Designing an antibody Fv against a head to tail adaptor

The target was a head to tail adaptor, a type of protein that helps join a bacteriophage's head to its tail. The site was largely helical and mixed hydrophobic side chains with polar and charged ones.

Target sequence, possibly a single domain: MANNKSISDELMKKARGFLRITIENDEVINTEITTLIKACRQDLIRNGITSTKAESEEDSLIETAILLYLKAEFGLDNKNYEKYRNSYETLRTELSLTSDYVNEVVKNVE

Starting Fv: VH: QVQLLESGAVLARPGTSVKISCKASGFTITDRIMHWVKQRPGQGLEWIGGNDLKKGIIMYDPKFQGRVTITADTSTSTVFMELSSLRSEDTAVYYCARQELGRFDYWGQGTLVTVSS VL: DIQMTQSPSSLSASVGDRVTITCKASQDIVFSLSWYQQKPEKAPKSLIYYAYTLSDGVPSRFSGSGSGTDYTLTISSLQPEDFATYYCLQFDSTLLTFGGGTKVEIK

Backbone model:
Amino acid sequence: MANNKSISDELMKKARGFLRITIENDEVINTEITTLIKACRQDLIRNGITSTKAESEEDSLIETAILLYLKAEFGLDNKNYEKYRNSYETLRTELSLTSDYVNEVVKNVE
Amino acid sequence: QVQLLESGAVLARPGTSVKISCKASGFTITDRIMHWVKQRPGQGLEWIGGNDLKKGIIMYDPKFQGRVTITADTSTSTVFMELSSLRSEDTAVYYCARQELGRFDYWGQGTLVTVSS
Amino acid sequence: DIQMTQSPSSLSASVGDRVTITCKASQDIVFSLSWYQQKPEKAPKSLIYYAYTLSDGVPSRFSGSGSGTDYTLTISSLQPEDFATYYCLQFDSTLLTFGGGTKVEIK
């Protein structure tokens, strides 16, 4: 049963690099990263950001939000949690007040 | 269109006060943090303070040690900065700016304050 | 209070050169850094925010990089309109701090 994967190899490499993880083939580590990226996207959507933006791999603010979320939530006993979580929540709140991130363009159907 | 329009240039004597206005249009100022920035002739940018109008919190750089008062009039969409006990090093251009997503995305045109002895 | 050390204070370059400008914070500022361009007698213009994101209308030859305490602005191929003074700003603290500025001059 396929349970992945809209997350690109490029984003996974950025995530591992930011977390200072050099091993590319560790299935447990990669599963934690993909699970957290999906959780971040859902959290953004829950806070009013459109699914188009939250699922984007081209929007640099969304990428920054994902990296902050990962830095906060990855691993156990994360001493970076409070600083990175607060930064993530600040960015999430600002995005939810930005029209490009909360409005979808609706095409007319003929 | 977002616009920040500052009041005109001021020639002031040492020891007096100046109050600069910044009229905002194209957005609701109570949804933003509005900042003031100083730039002395030929020198860099220096943050003075900010007014988080949504939270009602005002922050000042300690270097201005109670000489600056930042206020707002929401009915006219105008923010103000008053600088008292003027001295020669207060000769500068003063900018207002709007914060969005951690950047100052719109700036006033700047107000030149000249303090002459 | 977060200190920002920007370097170099000035540089001379030719059109087409790759230019790098750095800002170092006294503590981790968590990508909370923006870059500005200022031309003589004009207000500053936002270039980059959250360390990497280009402001609208900013050419792709501008890019940001870095994390933690160390951040860099890069201009990949300098153009005539890029001769200006550049500033970083940290917004991690409620007390904001500009870098000292970097004047980019024509060689």

Binder residues are marked HC (heavy chain) or LC (light chain), numbered sequentially along each, and residues without a chain label belong to the target. All structures, and all judgments of stronger, weaker or unchanged binding, were computed rather than measured.

Initially, HC L101, LC Y49 and LC Y50 gathered around target L61. LC F31 lay against F18 and L68, while LC D28, LC V30 and LC D92 met the patch formed by K83 and Y84.

1. LC T53→R in CDR-L2 produced looser predicted binding than the start, which remained the working design. Threonine had hydrogen-bonded to S60 and rested on L61. Arginine kept the L61 contact and traded the S60 bond for a salt bridge to D59 and a hydrogen bond to Y101, apparently a poor exchange.

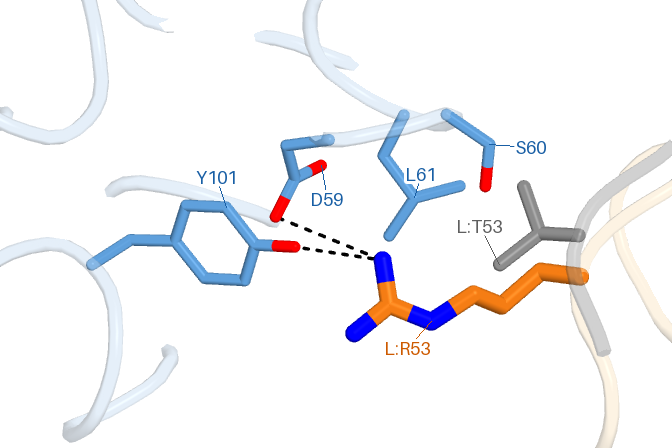
LC T53→R near target D59, S60, L61 and Y101, with the old side chain gray, the new one orange and target residues blue. Dashes in these pictures mark polar contacts in a single prediction; the text counts only contacts that most of the models share.

2. When HC L101→T, LC S32→L, LC Y49→K and LC Y52→N were introduced, the modelled complex was far weaker and could not be placed reliably. HC L101 had packed against L61, E94 and L95, and LC Y49 against L61, while the other two only grazed the target. Losing hydrophobic cover over L61 may have mattered, but no edit was isolated.

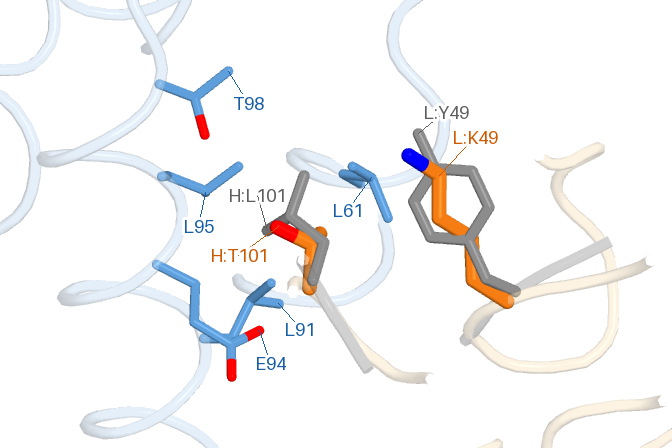
HC L101→T and LC Y49→K near target L61, E94 and L95.

3. The LC Y50→V variant looked, in prediction, like a far worse binder than the working design. This CDR-L2 tyrosine had lain against L61 and L91, and with valine no dependable binding geometry emerged. A short, branched side chain probably could not span both leucines.

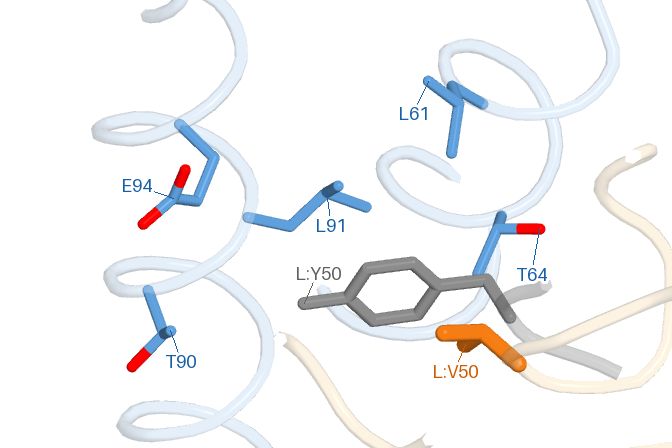
LC Y50→V near target L61, T64, L91 and E94.

4. HC G102→L in CDR-H3 gave much looser computed binding than the working design. Glycine had brushed E94. Leucine found no lasting partner, and neighbouring HC L101 lost its packing on L61 and L95, suggesting that the loop needed glycine's small size or flexibility.

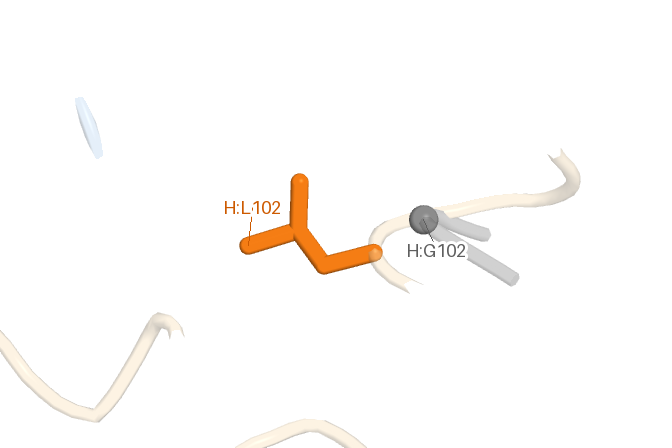
HC G102→L, with no target residue close enough to draw.

5. With HC L101→D, LC D28→Y, LC S32→G and LC Y50→N, the predicted complex was far weaker, and its arrangement was uncertain. The edits put small polar groups in place of two side chains covering L61 and removed the aspartate that bonded to K83 and Y84. Their separate costs remained unknown.

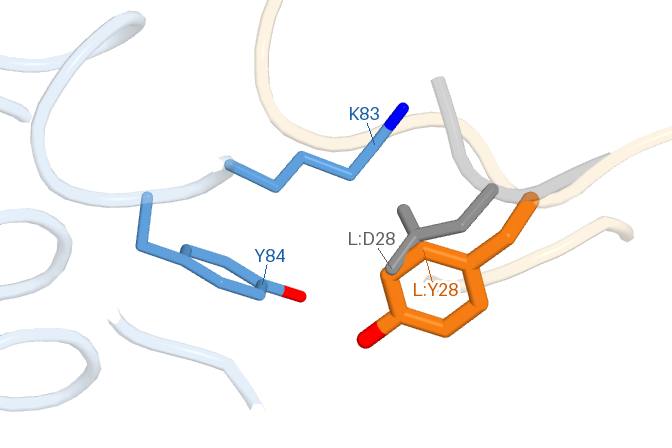
LC D28→Y near target K83 and Y84, with the variant laid onto the earlier pose.

6. The LC D28→S variant was predicted to be a worse binder than the working design. In CDR-L1, serine preserved the backbone hydrogen bond to K83 but lost the packing on that lysine and the hydrogen bond to Y84. It was probably too short to replace aspartate.

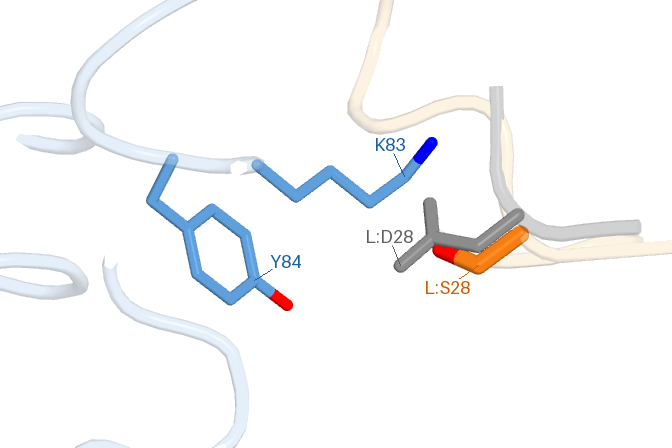
LC D28→S near target K83 and Y84.

7. LC Y50→K produced looser modelled binding. Lysine still lay on L61 and formed a salt bridge with E94, but the L91 contact disappeared, and HC L101 came off L61 and L95. Together with step 3, this suggested that a broad ring suited these leucines better than a short or charged chain.

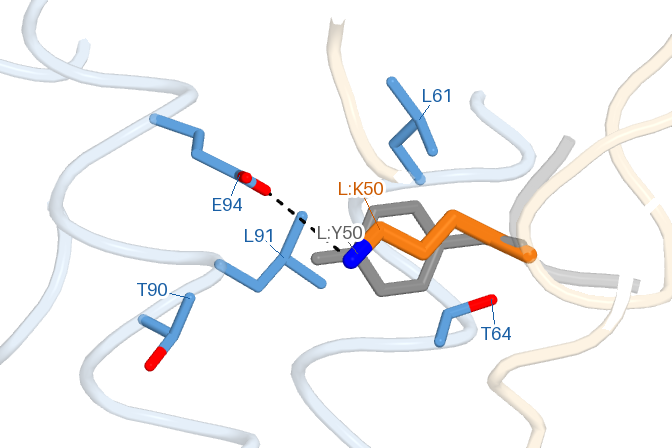
LC Y50→K near target L61, L91 and E94.

8. When LC D92→M was introduced in CDR-L3, the predicted complex was tighter, and the edit entered the working design. A salt bridge to K83 gave way to packing on K83, Y84 and S87, plausibly because flexible methionine fitted the lysine's carbon chain and the tyrosine ring. LC D28 lost its hold on K83 and Y84, but HC D31 and HC R32 reached L97, and HC Q99 hydrogen-bonded to E94.

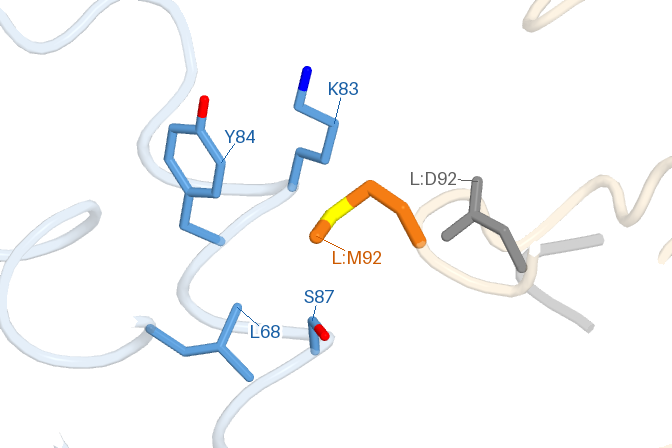
LC D92→M near target L68, K83, Y84 and S87.

9. The LC Y52→K variant looked like a better binder in the computation and was carried forward. In the working design, this CDR-L2 tyrosine had no stable contact, and lysine only skimmed S60 and E63. Attraction to the glutamate may have helped, though such faint contacts explained little.

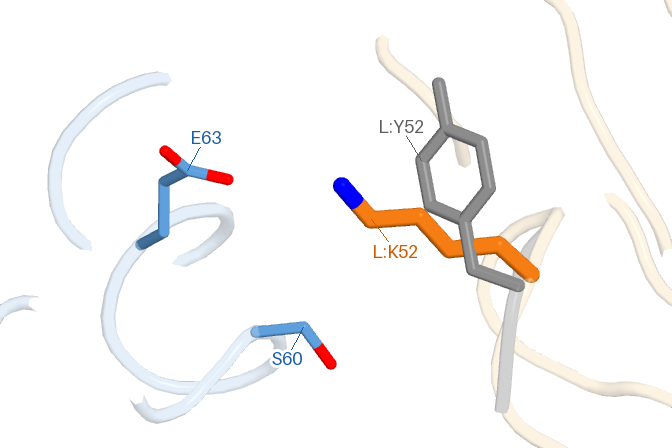
LC Y52→K near target S60 and E63.

10. LC M92→E gave looser predicted binding than the working design. Glutamate packed on K83 but not Y84, and the binder shifted. LC D28 regained its bonds, while the heavy chain lost its L97 contacts and a salt bridge from HC K55 to E89. Methionine's nonpolar tip seemed the better match for Y84.

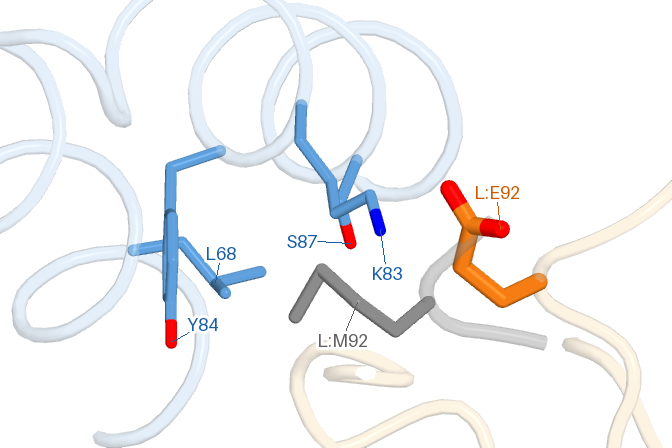
LC M92→E near target K83, Y84 and S87.

11. When HC T30→I was introduced in CDR-H1, the computed complex was about as tight as before, and the edit was not kept. Neither residue engaged the target steadily. The salt bridge from HC K55 to E89 vanished, so it probably contributed little.

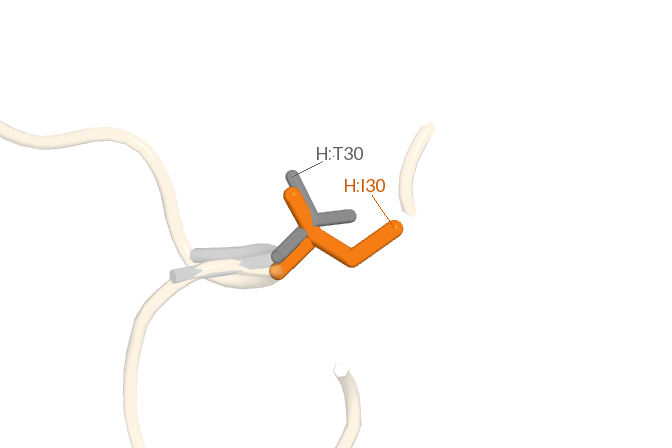
HC T30→I, with no target residue within drawing range.

12. The LC M92→Y variant was modelled as a worse binder than the working design. Tyrosine merely grazed K83 and S87, giving up methionine's packing on K83 and Y84. The binder moved, gaining a salt bridge from LC D28 to K83 but losing the heavy chain's L97 contacts. A rigid ring may have fitted poorly here.

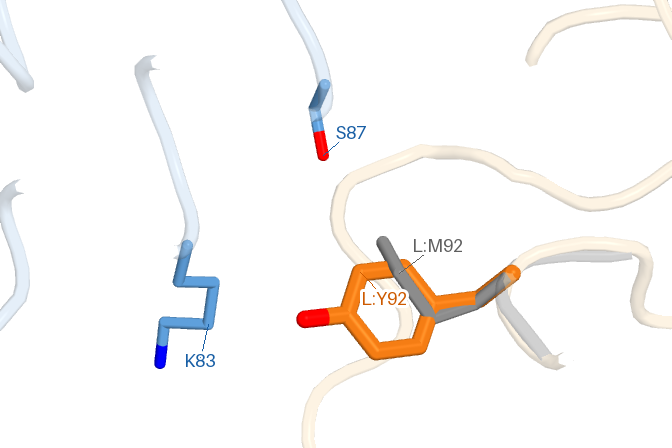
LC M92→Y near target K83 and S87, with the old binder laid onto the new pose.

13. LC M92→W produced far looser predicted binding. Tryptophan kept the packing on K83 and Y84 and added S87, yet hydrogen bonds from HC Q99 to E94 and from LC Q27 to K83 were lost. Its bulk perhaps disturbed the wider interface, although the contacts did not fully explain so large a drop.

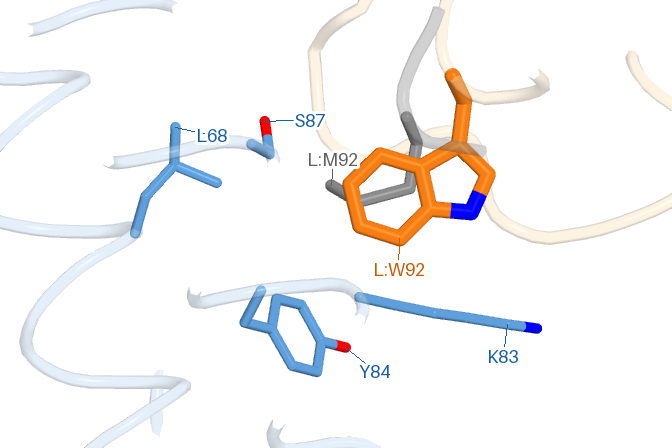
LC M92→W near target L68, K83, Y84 and S87.

14. With HC I58→T in CDR-H2, the complex was essentially no different in expected strength, and isoleucine stayed. Neither side chain made a persistent contact, which probably explained why the change in polarity mattered so little.

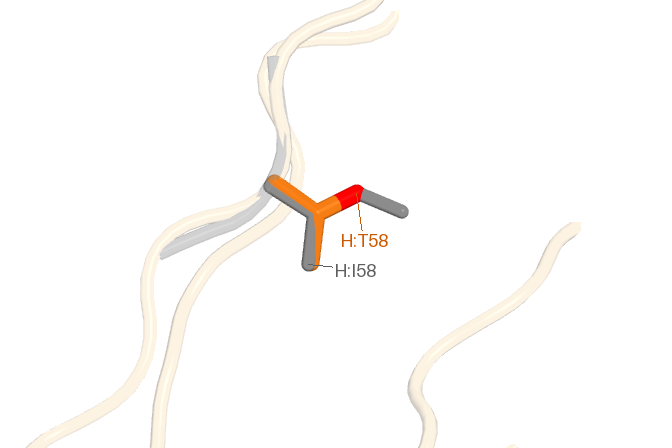
HC I58→T, with no target residue near enough to show.

15. The variant combining HC E100→F, LC V30→A, LC F91→L and LC M92→E looked like a better binder in prediction and became the working design. In CDR-H3, glutamate had only brushed E94 and T98, whereas phenylalanine packed on E94 and L97, possibly also relieving repulsion between the two acids. LC A30 kept valine's contact with Y84 but not those with F18 and L68, and LC position 91 had no steady contact either way. As in step 10, LC E92 packed on K83 alone, the binder shifted and LC D28 recovered its bonds. Since that edit had been unfavorable by itself, the others presumably compensated, but none could be credited individually.

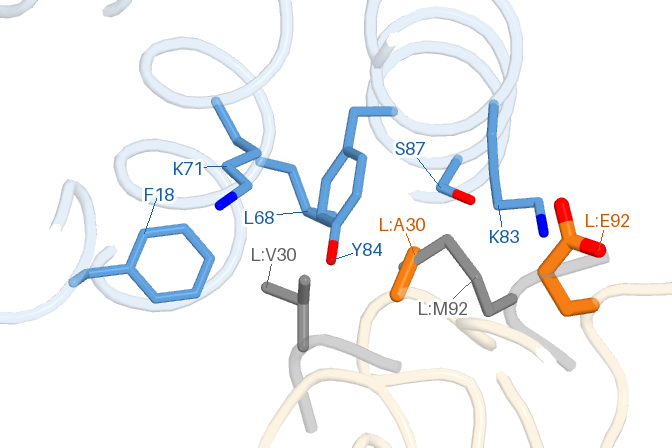
LC V30→A and LC M92→E near target F18, L68, K83 and Y84.

16. LC Y49→V, a framework edit, gave looser computed binding than the working design. Tyrosine had packed against L61, which valine scarcely reached. New hydrogen bonds from LC A30 and LC S32 to S87 apparently did not repay the lost hydrophobic contact.

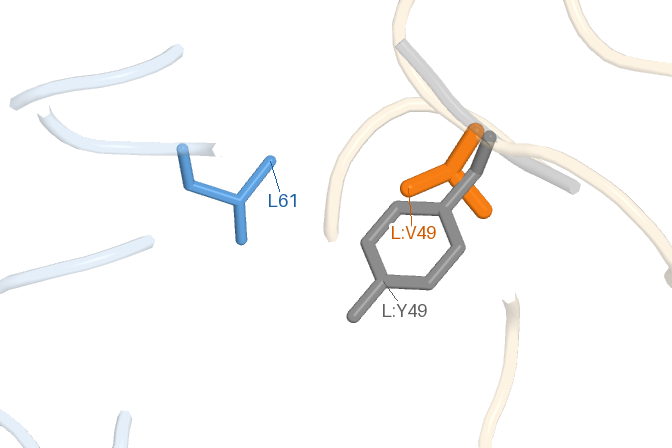
LC Y49→V near target L61.

17. When HC L101→I, LC Y49→D, LC Y50→H and LC E92→N were introduced, the predicted complex was far weaker. Aspartate hardly reached L61, and histidine kept tyrosine's packing but lost its hydrogen bond to E94. Isoleucine retained L61 and a backbone bond to E94, but packed on T98 in place of E94, which HC F100 also left. Asparagine stayed on K83 and added a bond to S87. Poorer contact around L61 and E94 was a plausible cause, though not attributable to one edit.

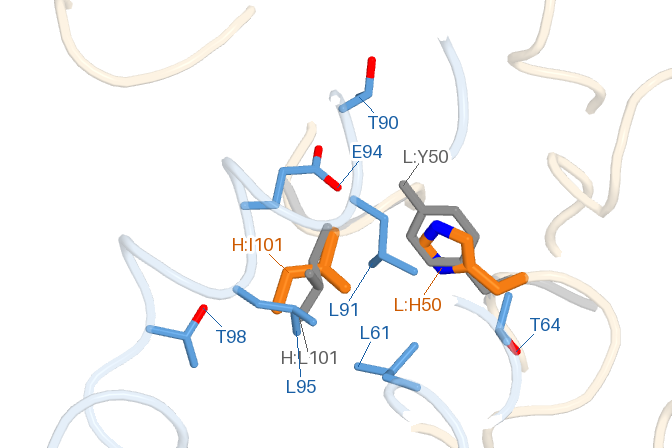
LC Y50→H and HC L101→I near target L61, L91, E94 and T98.

The best design overall came from step 15 and was predicted to bind far better than the start, with a confidently modelled interface. It carried HC E100→F, LC V30→A, LC Y52→K, LC F91→L and LC D92→E.

Final Fv: VH: QVQLLESGAVLARPGTSVKISCKASGFTITDRIMHWVKQRPGQGLEWIGGNDLKKGIIMYDPKFQGRVTITADTSTSTVFMELSSLRSEDTAVYYCARQFLGRFDYWGQGTLVTVSS VL: DIQMTQSPSSLSASVGDRVTITCKASQDIAFSLSWYQQKPEKAPKSLIYYAKTLSDGVPSRFSGSGSGTDYTLTISSLQPEDFATYYCLQLESTLLTFGGGTKVEIK

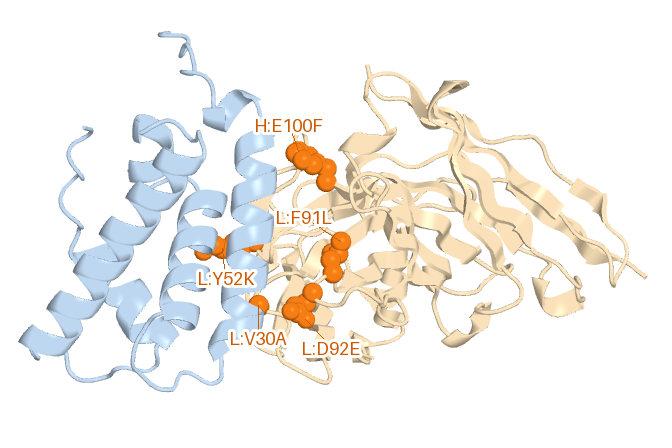
The whole final complex, with the target pale blue, the binder pale orange and side chains that differ from the start as orange spheres.

Against this target, the predictions favored hydrophobic cover over L61 from HC L101, LC Y49 and LC Y50, with the last also reaching L91 and hydrogen-bonding to E94. The best design placed further rings on either side, HC F100 against E94 and L97 and LC F31 against F18, T64, L67 and L68. Its polar contacts included LC D28 with K83 and Y84, LC T53 with S60, and a salt bridge from LC K52 to E63. At LC position 92, flexible methionine was the best single edit, while glutamate was favored only in combination.

The predictions disfavored shortening either LC tyrosine over L61, placing aromatic rings at LC position 92, and replacing HC G102 with bulky leucine. They also argued against buying a new salt bridge at LC position 50 or 53 at the cost of existing packing or hydrogen bonds.